# Learning nanobody design against an RCK N-terminal domain-containing protein

The target is an RCK N-terminal domain-containing protein from the Terrabacteria group.

Target sequence: MRNLTIILGCGRLGSSIANYSSQMGENVVVVDPNKASFEKLNDAFSGITIASDTTDIDELRDAGLDSAKEAVITTGDDNVNLFLAYVCCKIFEILYIYVRFDDPDKGLLIQGLPIKAIYPFQLSLDRFSLLRAGVEK

Starting nanobody, numbered sequentially rather than by an antibody scheme: QVQLVESGGGLVQPGGSLRLSCAASRSIDNAIVVGWYRQAPGKERESVASHIIGSRPDYADSVKGRFTISRDNAKNTVYLQMNSLKPEDTAVYYCTTFDYKSLDLSWGQGTQVTVSS

The predicted pose of the binder on its target:
Amino acid sequence: MRNLTIILGCGRLGSSIANYSSQMGENVVVVDPNKASFEKLNDAFSGITIASDTTDIDELRDAGLDSAKEAVITTGDDNVNLFLAYVCCKIFEILYIYVRFDDPDKGLLIQGLPIKAIYPFQLSLDRFSLLRAGVEK
Amino acid sequence: QVQLVESGGGLVQPGGSLRLSCAASRSIDNAIVVGWYRQAPGKERESVASHIIGSRPDYADSVKGRFTISRDNAKNTVYLQMNSLKPEDTAVYYCTTFDYKSLDLSWGQGTQVTVSS
Repeated sequence: MRNLTIILGCGRLGSSIANYSSQMGENVVVVDPNKASFEKLNDAFSGITIASDTTDIDELRDAGLDSAKEAVITTGDDNVNLFLAYVCCKIFEILYIYVRFDDPDKGLLIQGLPIKAIYPFQLSLDRFSLLRAGVEK
Repeated sequence: QVQLVESGGGLVQPGGSLRLSCAASRSIDNAIVVGWYRQAPGKERESVASHIIGSRPDYADSVKGRFTISRDNAKNTVYLQMNSLKPEDTAVYYCTTFDYKSLDLSWGQGTQVTVSS
């Protein structure tokens, strides 16, 4: 098991996590089928980018998923992310798994598994509600 | 698109047993995971049992040792054997499948299980 963080999906959240992880000195691989999404990585990013299908298990293995310590799953498709979460957990047995779900109800489908979900739209909605109610600035 | 129909629910006394069946309208050979979920009145839906191909089944702590998930791909059916039933098992039970080729998540309509004297 290497000290490798693999990031699956290089949208705004995935690229932000990749930049942060690289800045913290982690060995980072970022996978996205669209080469243009790597433009979101800053000039200081020191990891590896791979233009590849995030749903192809053999390509994921070649990207290092079979030896990664940490997987961060941040594609724009909840069902792709659910598939990848199961693959990382049960096939590759990755120690630290983080998954984005836009629909927080998808968290039910990983209940009881060692997978941590991030709900970016629910977090934003919660913040909007607090601001609108005058509870916070 | 796969349609799932649950059956085998009903009224049972505490300590009794039921076997739930979930019939799929198409082959489940590509279902990477099958699962059972339940929802009691006024509560959120919760995981009961799931089985990802190639691994051991996972169970909620409240049902471990009493419930067993299984599947028969030849019959396109997922099962939940429920033994030693308790009043707190009363809920609508839903089955799920997740197909790895189509990435389709399918839910059944549910079957009522009522555990009462």

Every structure here is a computer model, and every effect on binding is predicted from those models rather than measured.

## 1. Leu103Val and Leu105Phe

What happens when the binder's CDR3 loop takes two swaps, Leu103Val and Leu105Phe?

Result: The pair is computed to be strongly unfavorable, and the starting design remains the running best. Originally, Leu103 rests against target Val80 and Phe83 and makes a backbone hydrogen bond to target Asn79, while Leu105 meets target Lys106 and Leu109. The candidate cannot be placed reliably on the target, so contacts cannot show which swap is responsible.

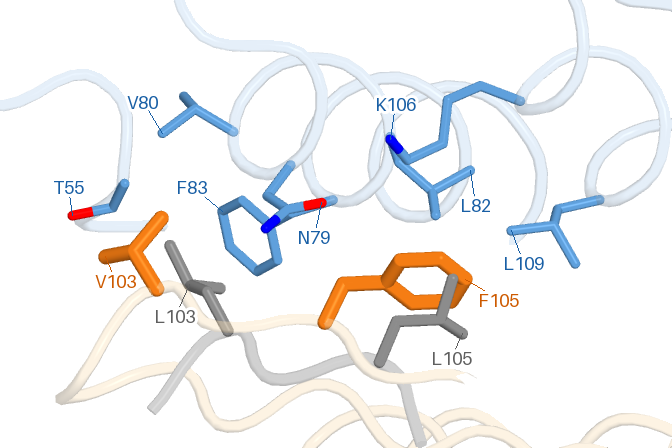
Leu103Val and Leu105Phe near target Asn79, Phe83, Lys106 and Leu109, with old side chains in gray, new ones in orange and target residues in blue. Here and below, any dashes link polar atoms that lie close in one sampled model; only those that persist from model to model count as bonds in the text.

## 2. Ile32Leu

Does moving a side-chain branch in CDR1, through Ile32Leu, matter?

Result: The swap is predicted to strengthen binding and joins the running best. Ile32 touches only target Phe83, whereas Leu32 also reaches target Tyr86. A nonpolar side chain suits these aromatic rings, although the added contact may not be the whole explanation.

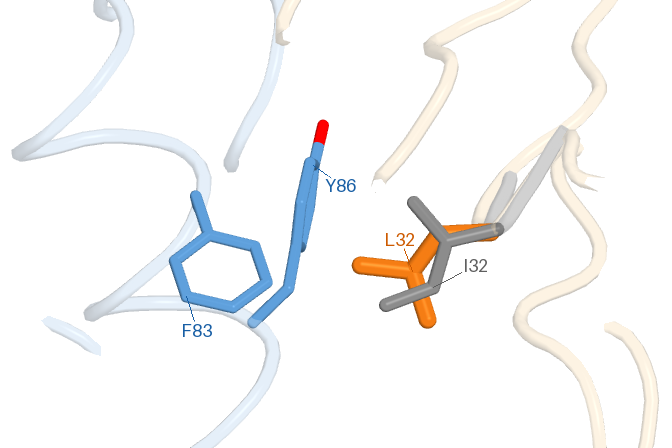
Ile32Leu beside target Phe83 and Tyr86.

## 3. Phe98Leu and Leu103Phe

What if two CDR3 positions trade side chains, through Phe98Leu and Leu103Phe?

Result: Predicted binding strengthens greatly, and both swaps are carried forward. Leu98 keeps the old ring's contacts with target Leu82, Phe83 and Tyr86 but gives up Asn79. Phe103 retains the backbone hydrogen bond to target Asn79 and the contacts with Val80 and Phe83, and now also lies against target Thr55 and Asn79. The ring may find more surface to cover at position 103, but neither swap can be credited alone.

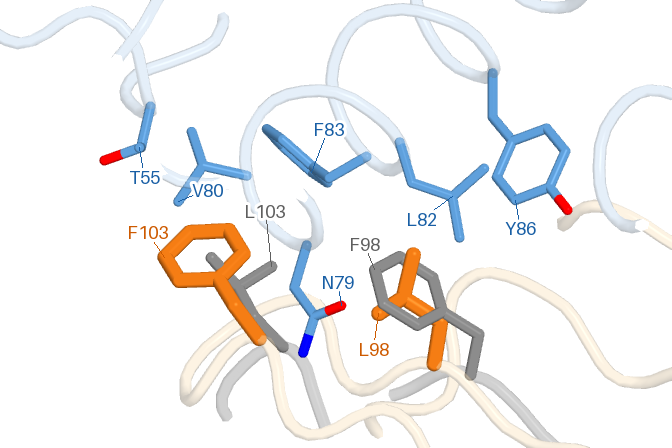
Phe98Leu and Leu103Phe among target Thr55, Asn79, Val80, Leu82, Phe83 and Tyr86.

## 4. Arg56Glu

How does the binder respond to a charge reversal in CDR2, Arg56Glu?

Result: The swap is computed to be about neutral, so Arg56 stays. Arginine and glutamate alike only graze target Lys90. Glutamate could in principle attract the lysine, but no salt bridge forms in the model.

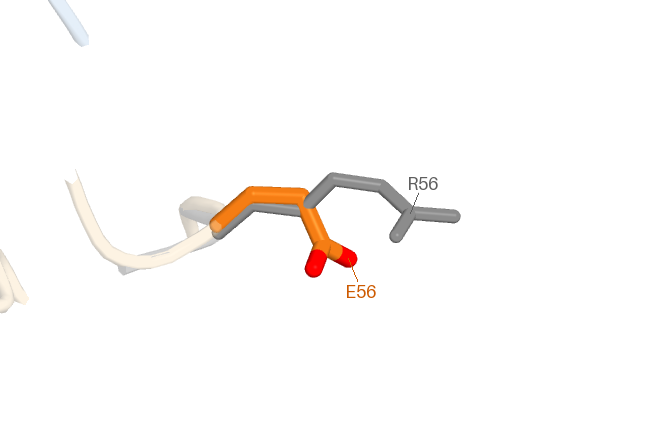
Arg56Glu, with no target residue near enough to be drawn.

## 5. Ile52Val

What comes of trimming a carbon from a CDR2 side chain with Ile52Val?

Result: This candidate is computed to be favorable and becomes the running best. Val52 sits against target Tyr86 and Lys90, as isoleucine does, and binder Arg56 gains a backbone hydrogen bond to that lysine. The smaller side chain may let the loop settle differently, with the new bond a sign of the shift and not necessarily the cause of the gain.

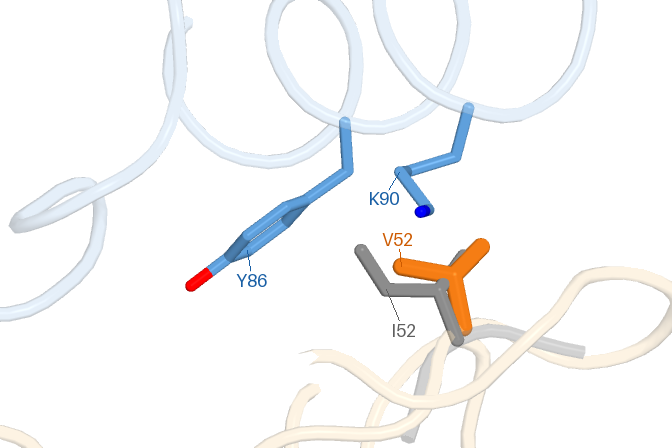
Ile52Val next to target Tyr86 and Lys90.

## 6. Leu32Ile

With CDR2 and CDR3 now altered, what does the reversal Leu32Ile do in CDR1?

Result: Predicted binding hardly changes, and Leu32 is kept. Ile32 holds on to target Phe83 but loses Tyr86, and binder Phe103 no longer rests against target Asn79. Leucine's earlier advantage does not reappear, which suggests that it depends on the rest of the binder.

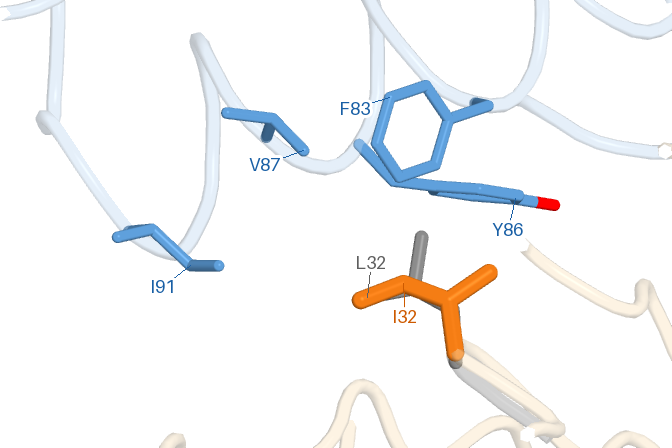
Leu32Ile with target Phe83, Tyr86, Val87 and Ile91.

## 7. Asp104Met

Does replacing an acid in CDR3 with a nonpolar chain, Asp104Met, make a difference?

Result: The computed effect is negligible, and the running best keeps Asp104. Either residue merely brushes target Asn79, so the position probably lies too near the edge of the interface for this change to count.

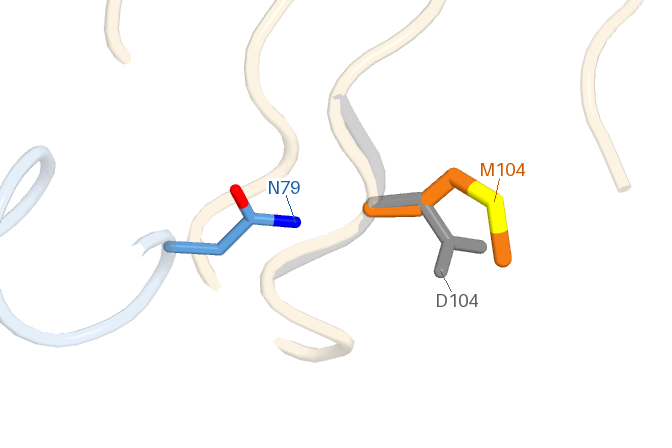
Asp104Met near target Asn79.

## 8. Val52Gly and Phe103Met

How does a candidate fare with Val52Gly in CDR2 and Phe103Met in CDR3?

Result: Together they are predicted to weaken binding sharply, and neither is kept. Glycine, which has no side chain, loses valine's contacts with target Tyr86 and Lys90, and the hydrogen bond from binder Arg56 to that lysine disappears. Met103 still meets target Thr55, Val80 and Phe83 and keeps the backbone bond to Asn79, but no longer nestles against the asparagine. Lost packing at either site could contribute.

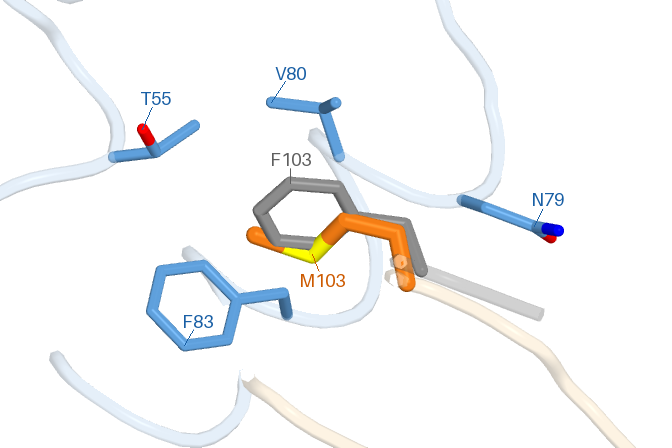
Phe103Met among target Thr55, Asn79, Val80 and Phe83.

## 9. Tyr100Trp

What does a larger aromatic group in CDR3, from Tyr100Trp, bring?

Result: Binding is predicted to stay about the same, so Tyr100 remains. Both side chains lean on target Phe83. Tryptophan finds no additional partner, which may be why its extra surface earns nothing.

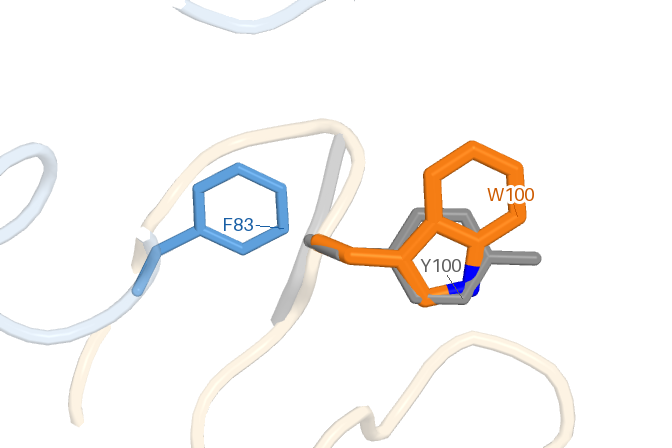
Tyr100Trp beside target Phe83.

## 10. Leu105Tyr

What follows when Leu105Tyr puts a ring farther along CDR3?

Result: The swap is computed to be highly unfavorable and is dropped. In the running best, Leu105 touches target Leu82, Lys106 and Leu109. Tyrosine keeps the last two but exchanges target Leu82 for the polar Asn79, and binder Leu32 loses touch with target Tyr86. The long, flat side chain seems to fit this largely nonpolar spot less well than leucine.

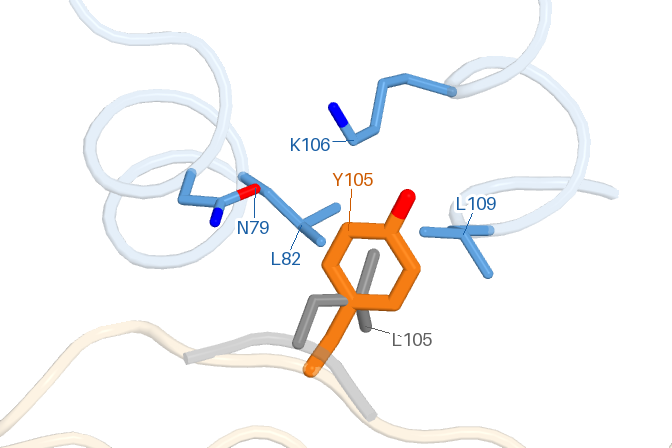
Leu105Tyr with target Asn79, Leu82, Lys106 and Leu109.

## 11. Leu98Ile

Can the target tell two isomers apart in CDR3 when the swap is Leu98Ile?

Result: Isoleucine is predicted to weaken binding, so Leu98 stays. Ile98 contacts target Leu82 and Tyr86 but misses Phe83, which leucine reaches. Binder Leu32 also parts from target Tyr86, and binder Leu105 from target Leu82. Isoleucine branches closer to the backbone than leucine or phenylalanine, and that shape may unsettle the surrounding packing.

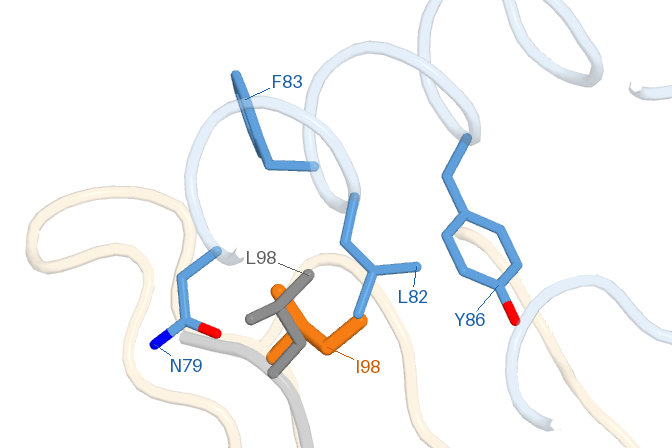
Leu98Ile among target Asn79, Leu82, Phe83 and Tyr86.

## 12. Val33Tyr

What if a small CDR1 residue becomes a large aromatic one, through Val33Tyr?

Result: The candidate is computed to be roughly level with the running best, which keeps Val33. Tyrosine lies against target Tyr86 just as valine does, and its ring and hydroxyl pick up no new partner.

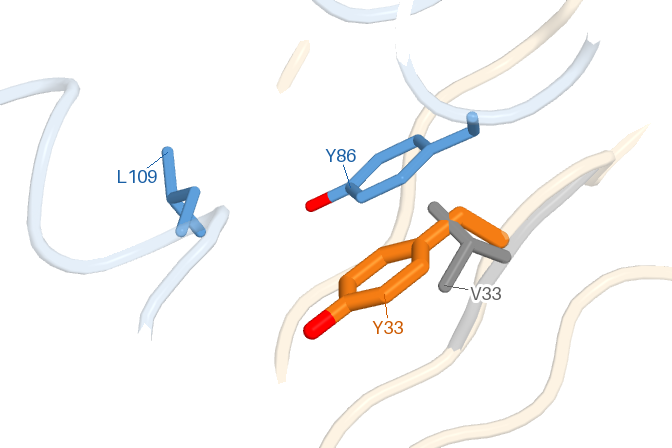
Val33Tyr near target Tyr86 and Leu109.

## 13. Val52Tyr and Phe103Leu

What is the effect of adding a ring to CDR2 with Val52Tyr while removing one from CDR3 with Phe103Leu?

Result: A large loss of binding is predicted, and both swaps are discarded. Tyr52 still touches target Tyr86 and Lys90, but its neighbors lose ground: binder Ser55 and Arg56 give up their packing and hydrogen bond, respectively, with target Lys90, and binder Asp58 leaves target Leu113. Leu103 preserves phenylalanine's contacts except for the packing against target Asn79. Crowding in CDR2 and thinner coverage by CDR3 are both plausible, and this candidate cannot separate them.

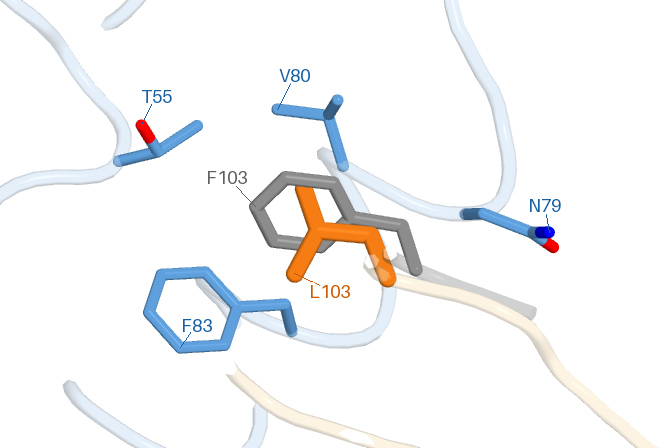
Phe103Leu with target Thr55, Asn79, Val80 and Phe83.

## 14. Leu105Asp

How does a negative charge in CDR3, introduced by Leu105Asp, play out?

Result: It is predicted to weaken binding greatly, leaving the running best unchanged. Asp105 forms a salt bridge with target Lys106 and still touches Leu109, but loses leucine's contact with target Leu82. Binder Leu32 also comes away from target Tyr86. The charge pair probably cannot repay the lost nonpolar packing and the cost of stripping water from a carboxylate.

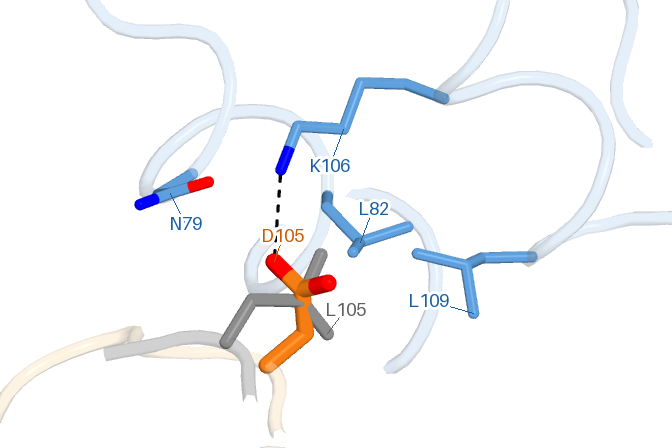
Leu105Asp near target Asn79, Leu82, Lys106 and Leu109.

## 15. Leu32Phe

Does an aromatic side chain in CDR1, from Leu32Phe, shift the balance?

Result: The swap is computed to be essentially neutral and is not adopted. Phe32 keeps leucine's contacts with target Phe83 and Tyr86 and extends to Val87. The wider reach brings no clear gain, so contacts alone do not explain the outcome.

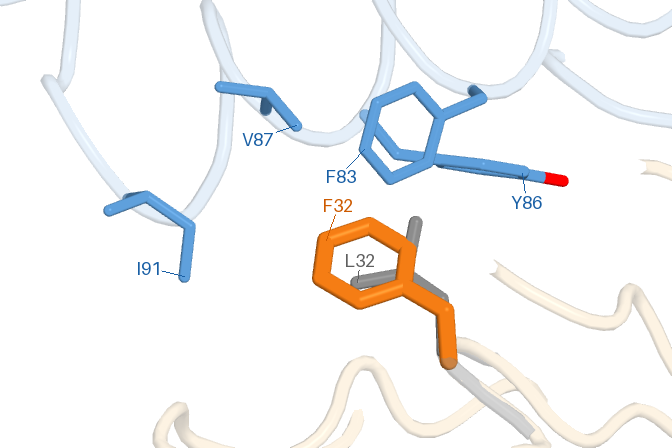
Leu32Phe beside target Phe83, Tyr86, Val87 and Ile91.

## 16. Leu105Glu

What about an acid longer than aspartate in CDR3, with Leu105Glu?

Result: Glutamate is computed to be unfavorable, and Leu105 stays. Like aspartate, it bridges to target Lys106 and touches Leu109 while losing Leu82, and binder Leu32 again loses target Tyr86. The setback is smaller than with aspartate, perhaps because the extra methylene offers more reach and nonpolar surface.

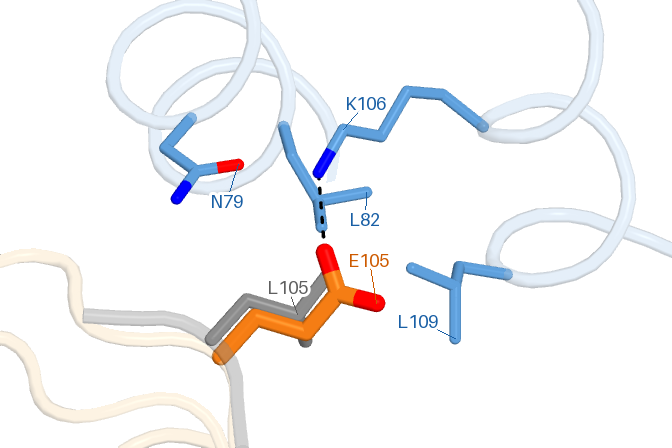
Leu105Glu among target Asn79, Leu82, Lys106 and Leu109.

## 17. Val33Phe

How does a ring without a hydroxyl behave in CDR1, as in Val33Phe?

Result: Little changes in predicted binding, so Val33 is retained. Phenylalanine takes over valine's contact with target Tyr86. Binder Arg56 loses its backbone hydrogen bond to target Lys90 at no evident cost, suggesting that this bond is not decisive by itself.

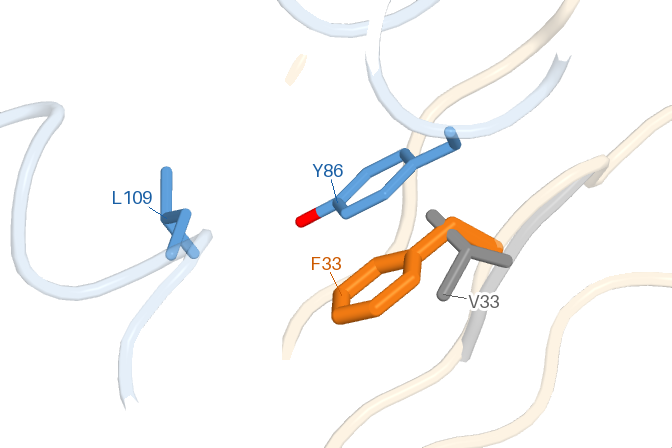
Val33Phe with target Tyr86 and Leu109.

## 18. Val52Ile and Asp58Ala

What happens when CDR2 combines the reversal Val52Ile with Asp58Ala?

Result: The combination is computed to be very unfavorable, and neither swap is carried forward. Ile52 still meets target Tyr86 and Lys90, but Ala58 loses both the aspartate's salt bridge to that lysine and its contact with target Leu113. Also gone are binder Arg56's hydrogen bond to target Lys90 and binder Phe103's packing against target Asn79. The missing salt bridge is a likely contributor, though isoleucine already trails valine in candidate 5 and may share the blame.

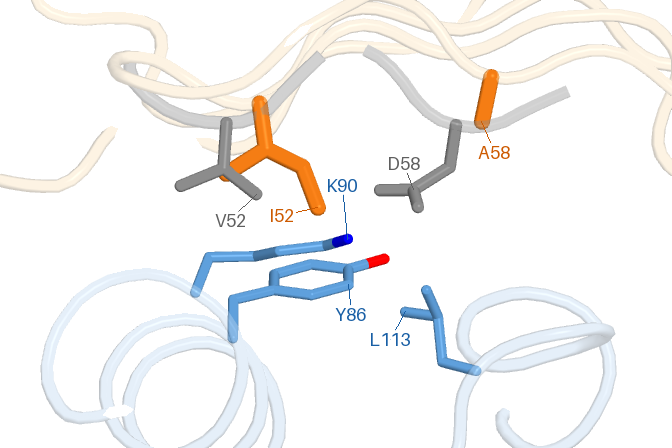
Val52Ile and Asp58Ala near target Tyr86, Lys90 and Leu113.

## The final design

The overall best is candidate 5, which carries Ile32Leu, Ile52Val, Phe98Leu and Leu103Phe. It is predicted to bind far more strongly than the starting nanobody, and its interface is modelled with confidence.

Final sequence: QVQLVESGGGLVQPGGSLRLSCAASRSIDNALVVGWYRQAPGKERESVASHVIGSRPDYADSVKGRFTISRDNAKNTVYLQMNSLKPEDTAVYYCTTLDYKSFDLSWGQGTQVTVSS

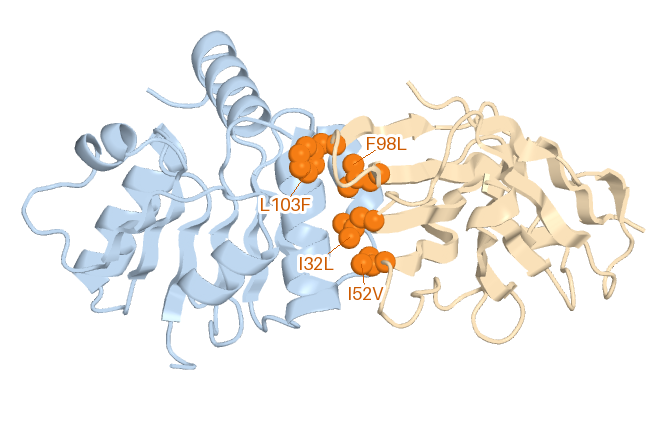
The whole final complex, with the target in pale blue, the binder in pale orange and the side chains that differ from the start as orange spheres.

## What this target wants from a binder

The predictions favor well-fitted nonpolar side chains against the target's helical surface around Leu82, Phe83, Tyr86 and Leu109. In the binder's CDR3, that means Leu98 paired with Phe103, whose ring extends toward target Thr55 and Asn79. Isoleucine is disfavored at 98, and every candidate that replaces Phe103 fares much worse, though always alongside a swap at 52. The clearest preference is for leucine at binder position 105, where tyrosine and both acids are unfavorable, even though the acids form a salt bridge with target Lys106.

In CDR2, the predictions favor a compact valine at 52 against target Tyr86 and Lys90, with binder Asp58 pairing with that lysine. Glycine or tyrosine at 52 and alanine at 58 are best avoided, although the evidence comes only from double swaps.

The binder's framework also contributes: Tyr37, Arg45 and Trp107 cover the patch formed by target Leu108 and Leu109, and binder Ser47 makes a backbone hydrogen bond to target Gln111. Alternatives there are untested.

Elsewhere the predictions are permissive. In the final setting, binder position 32 accepts leucine, isoleucine or phenylalanine, 33 accepts valine, tyrosine or phenylalanine, and 100 accepts tyrosine or tryptophan. Extra bulk at these sites brings no clear predicted gain in binding, and neither do the charge changes tried at binder positions 56 and 104.